Fitting a nanobody to a charged protein surface

How does a binder grip a surface where charged and oily side chains lie side by side? Covering a nonpolar group releases water and is usually favorable, but covering a charge is costly unless a partner replaces that water. This is the problem posed by a site made largely of β-strands on a polyhydroxyalkanoic acid system protein from an unclassified Variovorax.

The target sequence is: MPAREIKEIDASKSKVAACLAGKLKETSYEVTTREDSVTLRSGAITLRVFDLEESTHGTLVTVYVASAFHITQSKNMLDECQAQLEGGK

The starting nanobody is: QVQLVESGGGLVQAGGSLRLSCAASGFIGGIVAQAWYRQAPGKEREWVAAILVADGDTRYADSVKGRFTISRDNAKNTVYLQMNSLKPEDTAVYYCNVLKLISEDRRRKYWGQGTQVTVSA

The two are predicted to dock like this:
């Protein structure tokens, strides 16, 4: 599963994870949130992974997407979370 | 047996340019990203730039956008960082990094030994 995006967001890992999980809640697929990742799955199949790494400037997010069809949606989701977390507080 | 070797560091005046290289060897597939990080004295290591291997897309930290360019020579398995308009605050040890897929759920970072960049006023 290839990496399709990397972005730094000025917020804690837990806040970034919560934002990403919230946006994925609208799917019928399983969302799993861990300390350093948010994963979207269909049964045994991993559809998307958001890896979270603490950085000097907040959280470095690396995005893995199984289908090229969903690359743009995943990038837009990150941009929305960045705007919400950096602009909201 | 994996190995990352940085080169191209040195002393340069503010406004000048340097080009760093990172030769990667011993990787048998699974590289998903290659990146540069830097660490200034007394500070934590920070991410600078990355190239995503699948599409060749590049990403940059805000502090270096428009001044630094990451690129990759697939034939040589080598990554470069072109640093233009250098500032004293760019002074740091620069580290090459490879992000490798170990399994579907697991990734691992590999680090070079670093190359010193010093930018004088």
């Amino acid at each position: 599963m290839p990496a399709r995006e990397i972005k730094e967001i000025d917020a804690s890992k837990s806040k970034v994870a919560a934002c990403l999980a919230g946006k994925l809640k609208e799917t019928s697929y399983e969302v799993t949130t861990r300390e350093d990742s948010v994963t979207l799955r269909s049964g045994a199949i991993t559809l998307r992974v958001f890896d979270l790494e603490e950085s000097t400037h907040g959280t470095l997010v690396t995005v893995y997407v199984a289908s090229a069809f969903h690359i743009t949606q995943s990038k837009n989701m990150l941009d929305e979370c960045q705007a919400q977390l950096e602009g909201g507080k | 047996q994996v190995q990352l070797v940085e080169s191209g560091g040195g002393l340069v005046q503010a406004g000048g340019s340097l080009r760093l290289s990172c030769a990667a060897s011993g990787f048998i597939g699974g590289i998903v990203a290659q990146a540069w990080y830097r660490q200034a004295p007394g500070k934590e290591r920070e991410w600078v730039a990355a190239i995503l291997v699948a599409d060749g897309d590049t990403r940059y930290a805000d502090s270096v956008k428009g001044r630094f360019t990451i690129s990759r020579d697939n034939a040589k398995n080598t990554v470069y960082l072109q640093m233009n308009s250098l500032k004293p605050e760019d002074t740091a040890v620069y580290y090459c990094n490879v992000l490798k897929l170990i399994s579907e759920d697991r990734r691992r970072k590999y680090w070079g030994q670093g190359t010193q960049v010093t930018v004088s006023a």

Every structure and binding outcome here is a computer prediction, not a measurement. Residues are numbered sequentially along each chain, not by an antibody scheme. Mutations are always in the binder, and each variant is made from and compared with the template, the best design so far.

We begin in CDR3, where Lys109 forms a salt bridge with target Glu53. Does K109Y help or hurt binding?

Result: It is predicted to hurt, and the variant has no dependable placement on the target. Tyrosine can donate a hydrogen bond but has no positive charge to offer the glutamate, which is the likely cost.

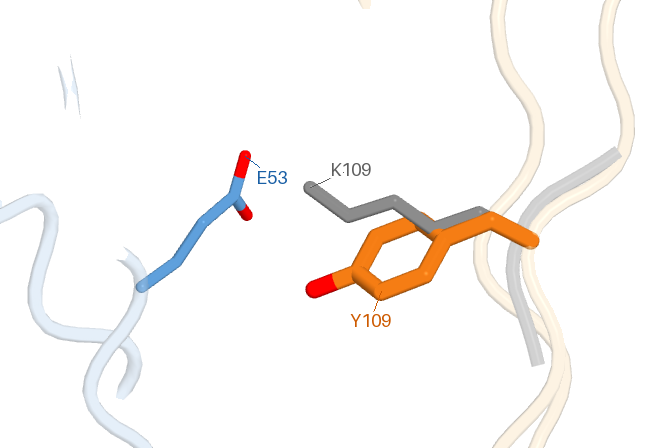
K109Y near target Glu53, overlaid on the earlier design's pose, with the old side chain gray, the new one orange and target residues blue. In every panel, a dashed line is a polar contact in that particular model; the text counts only contacts that most of the models share.

Leu52 in CDR2 rests against target Arg4, Glu5 and Ile6, while Leu99 in CDR3 rests against target Tyr64. What is your verdict on L52K with L99A: help, hindrance or neither?

Result: A major predicted hindrance, leaving the binding position uncertain. One mutation puts a charge into a packing site and the other shortens a nonpolar side chain, so either could be responsible.

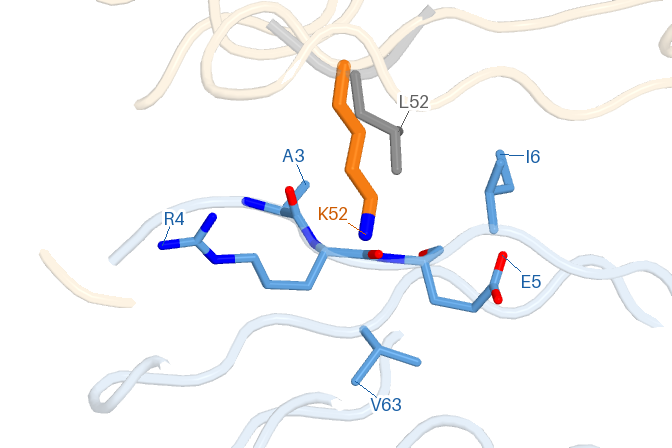
L52K, overlaid on the earlier design's pose, near target Ala3, Arg4, Glu5 and Ile6.

Ala33 in CDR1 makes no consistent contact with the target. Should A33I count as a gain of binding?

Result: Yes, a predicted gain, and this becomes the template. Ile33 packs against target Ala3, so the larger hydrocarbon probably fills space that a methyl group cannot reach across.

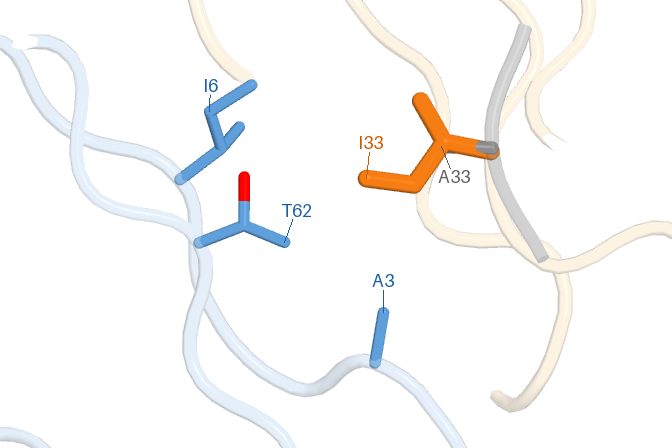
A33I with target Ala3, Ile6 and Thr62.

Arg107 in CDR3 pairs with target Asp51 and lies against target Tyr64. Does R107P bind more strongly than the template?

Result: No, predicted binding weakens sharply, and no convincing complex emerges. Arginine offers both a charge and a long packing surface. Proline probably forfeits both, and it may also bend the loop.

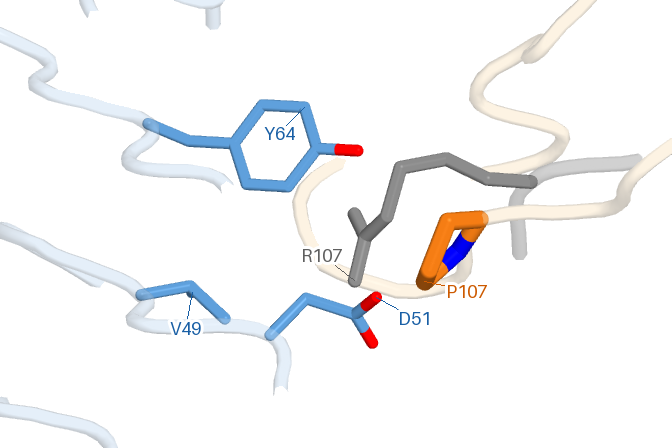
R107P with target Val49, Asp51 and Tyr64.

Neither Asp57 in CDR2 nor Glu104 in CDR3 holds a steady contact with the target. Do D57S and E104P together leave binding unchanged?

Result: No, predicted binding goes up, and both join the template. The new residues make no steady contact either, so contacts do not explain the gain. Removing negative charge near a site with several acids might help, as might stiffening CDR3, but neither mutation is tested alone.

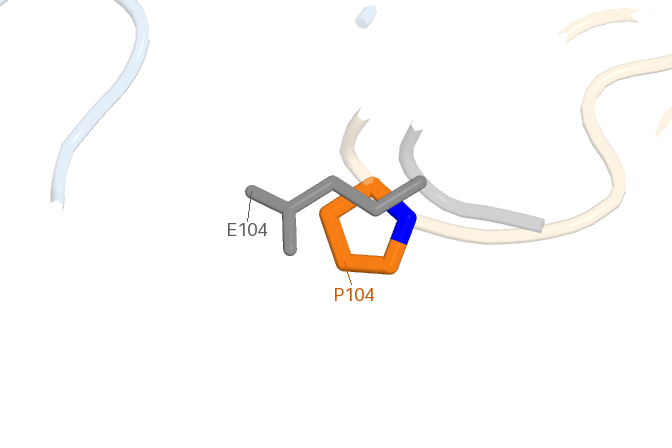
E104P, with no target residue close enough to be drawn.

Arg59 in CDR2 packs against target Glu5 and Ile6, forms a salt bridge with that glutamate, and sits near the like charge of target Lys75. Does R59K help or hurt?

Result: It hurts in the prediction. Lysine keeps the same contacts, so they give no explanation. Perhaps the broad, flat tip of arginine fits better. Keeping a charge does not guarantee an equivalent residue.

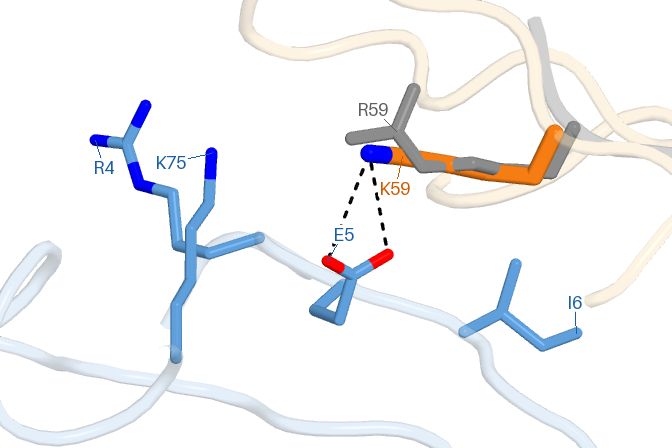
R59K with target Arg4, Glu5, Ile6 and Lys75.

Asp105 in CDR3 makes a salt bridge with target Arg41 and a hydrogen bond with target Thr46, while Arg107 engages target Asp51 and Tyr64. Is D105S with R107M a help, a hindrance or neither?

Result: A severe predicted hindrance, with no reliable bound arrangement. Serine can still hydrogen bond and methionine can still pack, but neither is charged. Losing the ion pairs is the likely cause, though we cannot divide the blame.

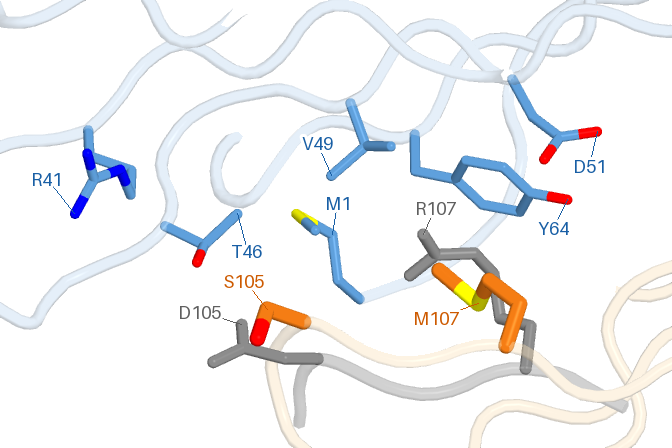
D105S and R107M with target Arg41, Thr46, Asp51 and Tyr64.

Leu101 in CDR3 only grazes target Met1. Is L101A a gain-of-binding variant?

Result: Yes, it is predicted to gain binding, and Ala101 is carried forward. The contact with Met1 stays marginal and does not account for the change. Possibly the smaller side chain lets the loop settle more easily.

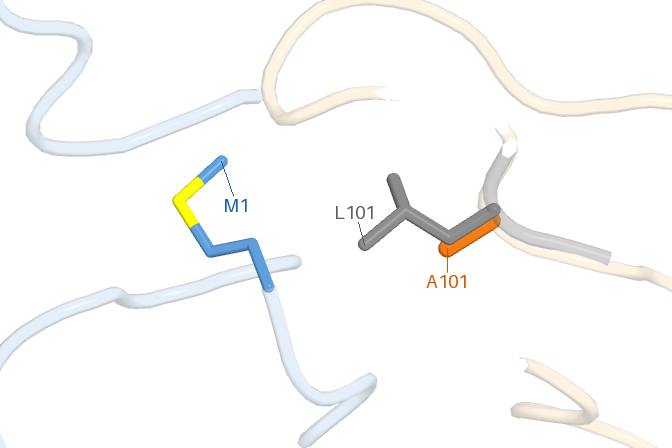
L101A beside target Met1.

In this template, Leu99 makes only glancing contact with target Tyr64. Does L99P bring stronger binding?

Result: No, modelled binding is far weaker. Pro99 still brushes Tyr64, binder Tyr37 gains a hydrogen bond to target Glu53, and binder Arg59 is no longer close to target Lys75. None of this looks harmful. Proline lacks a backbone NH and restricts the chain, so it may distort the base of CDR3.

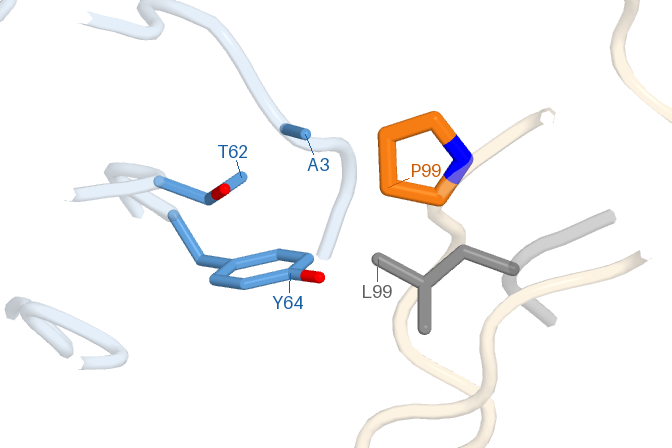
L99P with target Ala3, Thr62 and Tyr64.

Leu52 now lies against target Arg4 and Glu5. Does L52Y leave binding unchanged?

Result: No, predicted binding drops steeply, and the nanobody finds no well-defined position. A rigid ring may be too bulky against this strand. Together with the lysine variant, this suggests a preference for a compact nonpolar side chain.

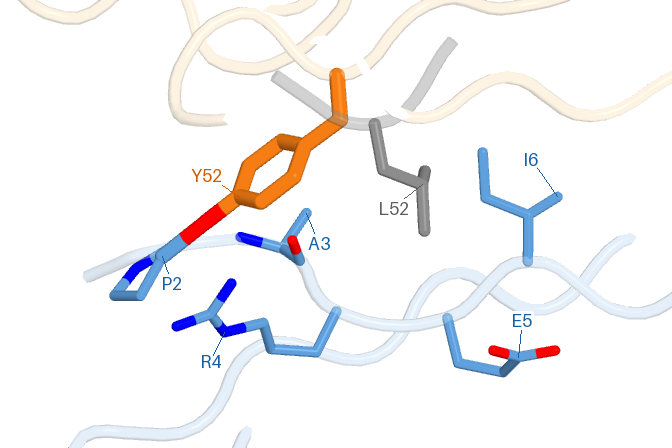
L52Y with target Ala3, Arg4, Glu5 and Ile6.

Ile33 packs against target Ala3. Does I33D help or hurt?

Result: It hurts badly in the prediction, and the docking becomes uncertain. Aspartate probably gives up the nonpolar packing and would have to shed water beside a methyl group that cannot compensate its charge.

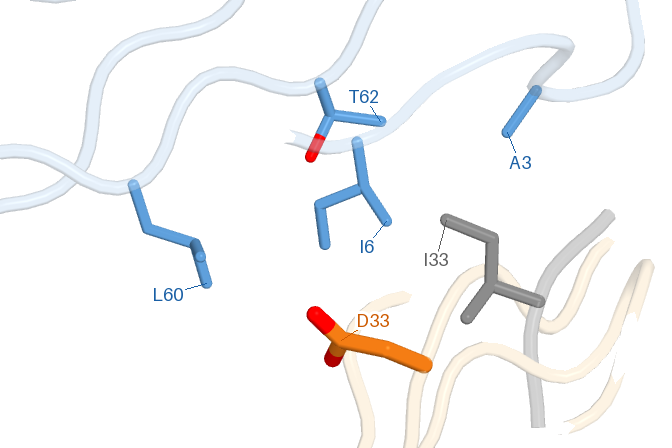
I33D with target Ala3, Ile6, Leu60 and Thr62.

Asp55 in CDR2 pairs with target Arg4 in the starting design but has no steady partner in this template, and Leu99 just skims target Tyr64. What is your verdict on D55E with L99I?

Result: A predicted help, and both enter the template. Glu55 packs against Arg4 and forms a salt bridge with it, plausibly because its extra methylene extends its reach. Ile99 still only skims Tyr64. In the framework, binder Tyr37 gains a hydrogen bond to target Glu53, while binder Glu46 loses one to target Thr56. The salt bridge is an appealing explanation, but the credit belongs to the pair.

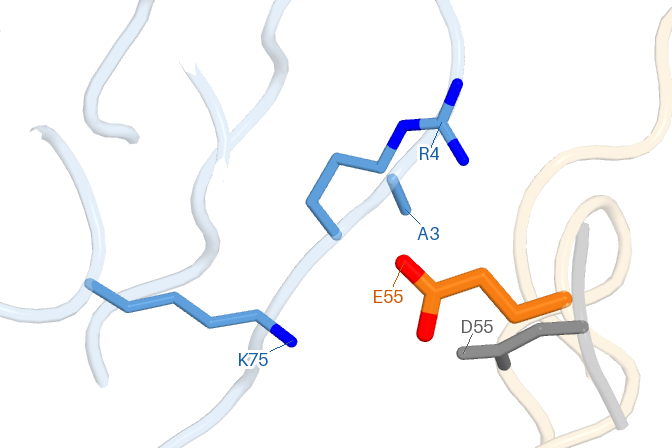
D55E with target Ala3, Arg4 and Lys75.

Ile99 lightly touches target Tyr64, and Pro104 now lightly touches target Met1, Thr46 and Val49. Should I99L with P104Q count as a gain of binding?

Result: No, it is predicted to lose binding. Gln104 packs against Thr46 and hydrogen bonds with it, including its backbone, while Leu99 stays marginal and binder Tyr37 loses its bond to target Glu53. The new hydrogen bonds may not repay the loss of proline's rigidity or isoleucine's shape.

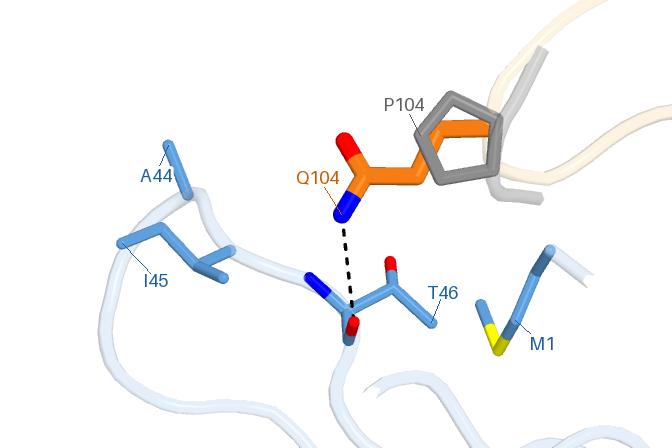
P104Q with target Met1, Ala44, Ile45 and Thr46.

Ala50 in CDR2 packs against target Ile6, and Arg59 contacts target Glu5 and Ile6. Does A50P with R59L bind more strongly than the template?

Result: No, predicted binding roughly matches it, so the template stays. Pro50 keeps the Ile6 contact, and Leu59 trades the salt bridge and the nearness to target Lys75 for packing on target Ile6 and Lys7. Binder Trp47 gains a hydrogen bond to target Glu8 but loses its packing on Ile6. Gains and losses may cancel, and in this combination the Glu5 salt bridge appears dispensable.

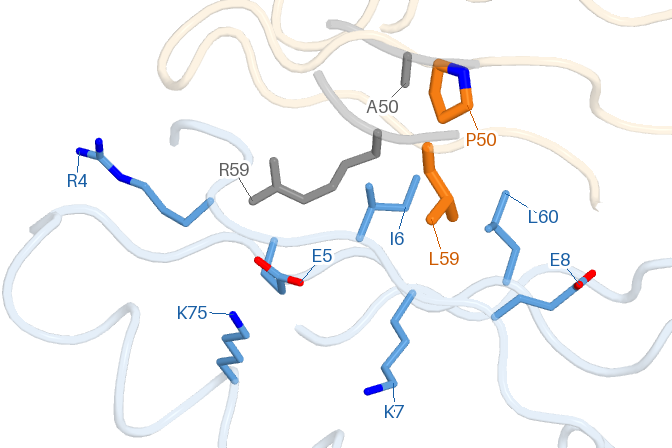
A50P and R59L with target Glu5, Ile6, Lys7, Glu8 and Lys75.

Ile99 brushes target Tyr64, while Arg107 packs against that ring and pairs with target Asp51. Do I99L and R107I leave binding unchanged?

Result: No, computed binding falls a long way, and no trustworthy pose remains. Leucine at 99 is tolerated in earlier templates, whereas every variant lacking Arg107 fares very poorly. Suspicion therefore falls mainly on R107I, which leaves Asp51 without its partner.

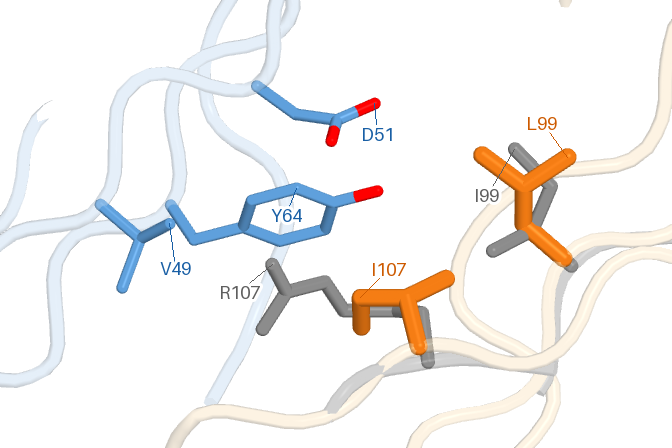
I99L and R107I with target Val49, Asp51 and Tyr64.

Arg59 still packs along target Glu5 and Ile6 and pairs with the glutamate. Does R59Y help or hurt?

Result: The prediction is that it hurts. Tyr59 packs on both residues but makes no salt bridge, and binder Trp47 and Ala50 lose their packing on target Glu8 and Ile6, respectively. Since the leucine variant manages without the charge, the ring's disturbance of its neighbors may matter as much as the missing ion pair.

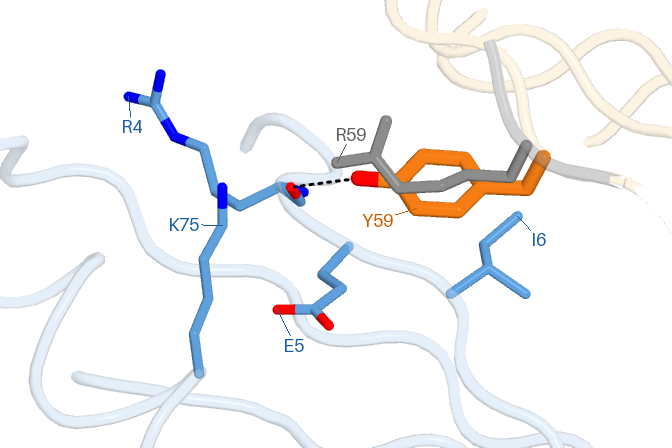
R59Y with target Arg4, Glu5, Ile6 and Lys75.

Ile33 covers target Ala3, and Arg59 lies along target Glu5 and Ile6. Is I33A with R59S a help, a hindrance or neither?

Result: A large predicted hindrance. Ala33 has no steady contact, and Ser59 offers a hydrogen bond to the Ile6 backbone in place of arginine's packing and salt bridge. Undoing the helpful A33I probably contributes, but the serine's share is unknown.

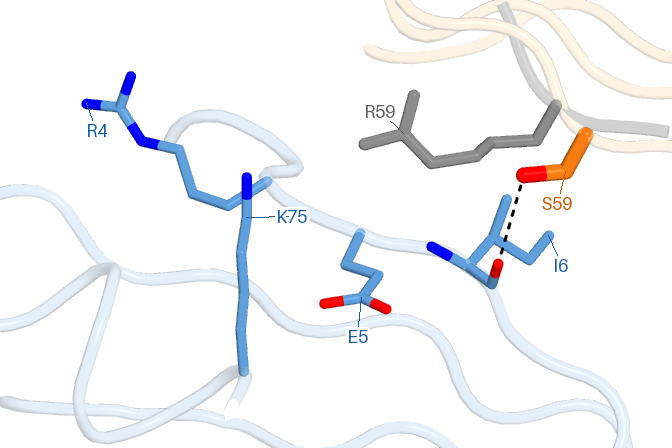
R59S with target Arg4, Glu5, Ile6 and Lys75.

The best design overall carries A33I, D55E, D57S, L99I, L101A and E104P. It is predicted to bind far better than the starting nanobody, with a confidently modelled interface.

Its sequence is: QVQLVESGGGLVQAGGSLRLSCAASGFIGGIVIQAWYRQAPGKEREWVAAILVAEGSTRYADSVKGRFTISRDNAKNTVYLQMNSLKPEDTAVYYCNVIKAISPDRRRKYWGQGTQVTVSA

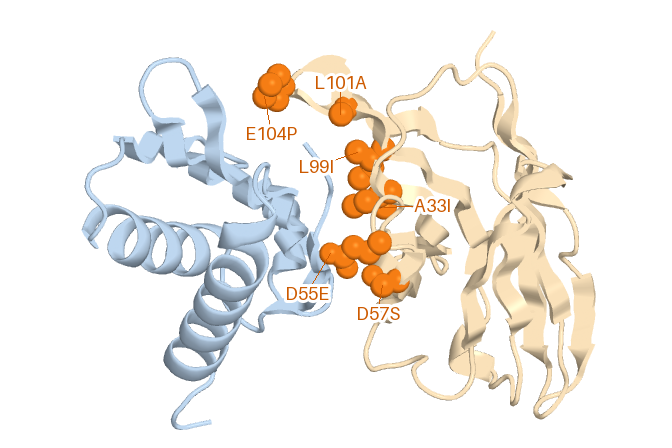
The final complex, with the target pale blue, the binder pale orange and side chains that differ from the start as orange spheres.

So what does this target want? The predictions favor complementary charges in CDR3: Arg107 for target Asp51, Lys109 for target Glu53 and, with less direct evidence, Asp105 for target Arg41. They also favor nonpolar packing along the target's N-terminal stretch, with binder Ile33 on Ala3, Leu52 on Ala3 through Glu5, and Trp47 and Ala50 on Ile6. Binder Val32 joins Arg107 against target Tyr64, and binder Tyr37 hydrogen bonds to target Glu53. In CDR2, Glu55 reaches target Arg4 and Arg59 suits target Glu5, although leucine at 59 does about as well when accompanied by Pro50.

Where contact is slight or absent, the predictions favor alanine at binder position 101 and, tested only in pairs, Ser57, Ile99 and Pro104. They argue against neutralizing the CDR3 charges that pair with the target, putting an acid at 33, an aromatic ring at 52 or 59, lysine at 59, or proline at 99 or 107. An added hydrogen bond is no assurance of better predicted binding, so judge each side chain by its fit and by what it does to its neighbors.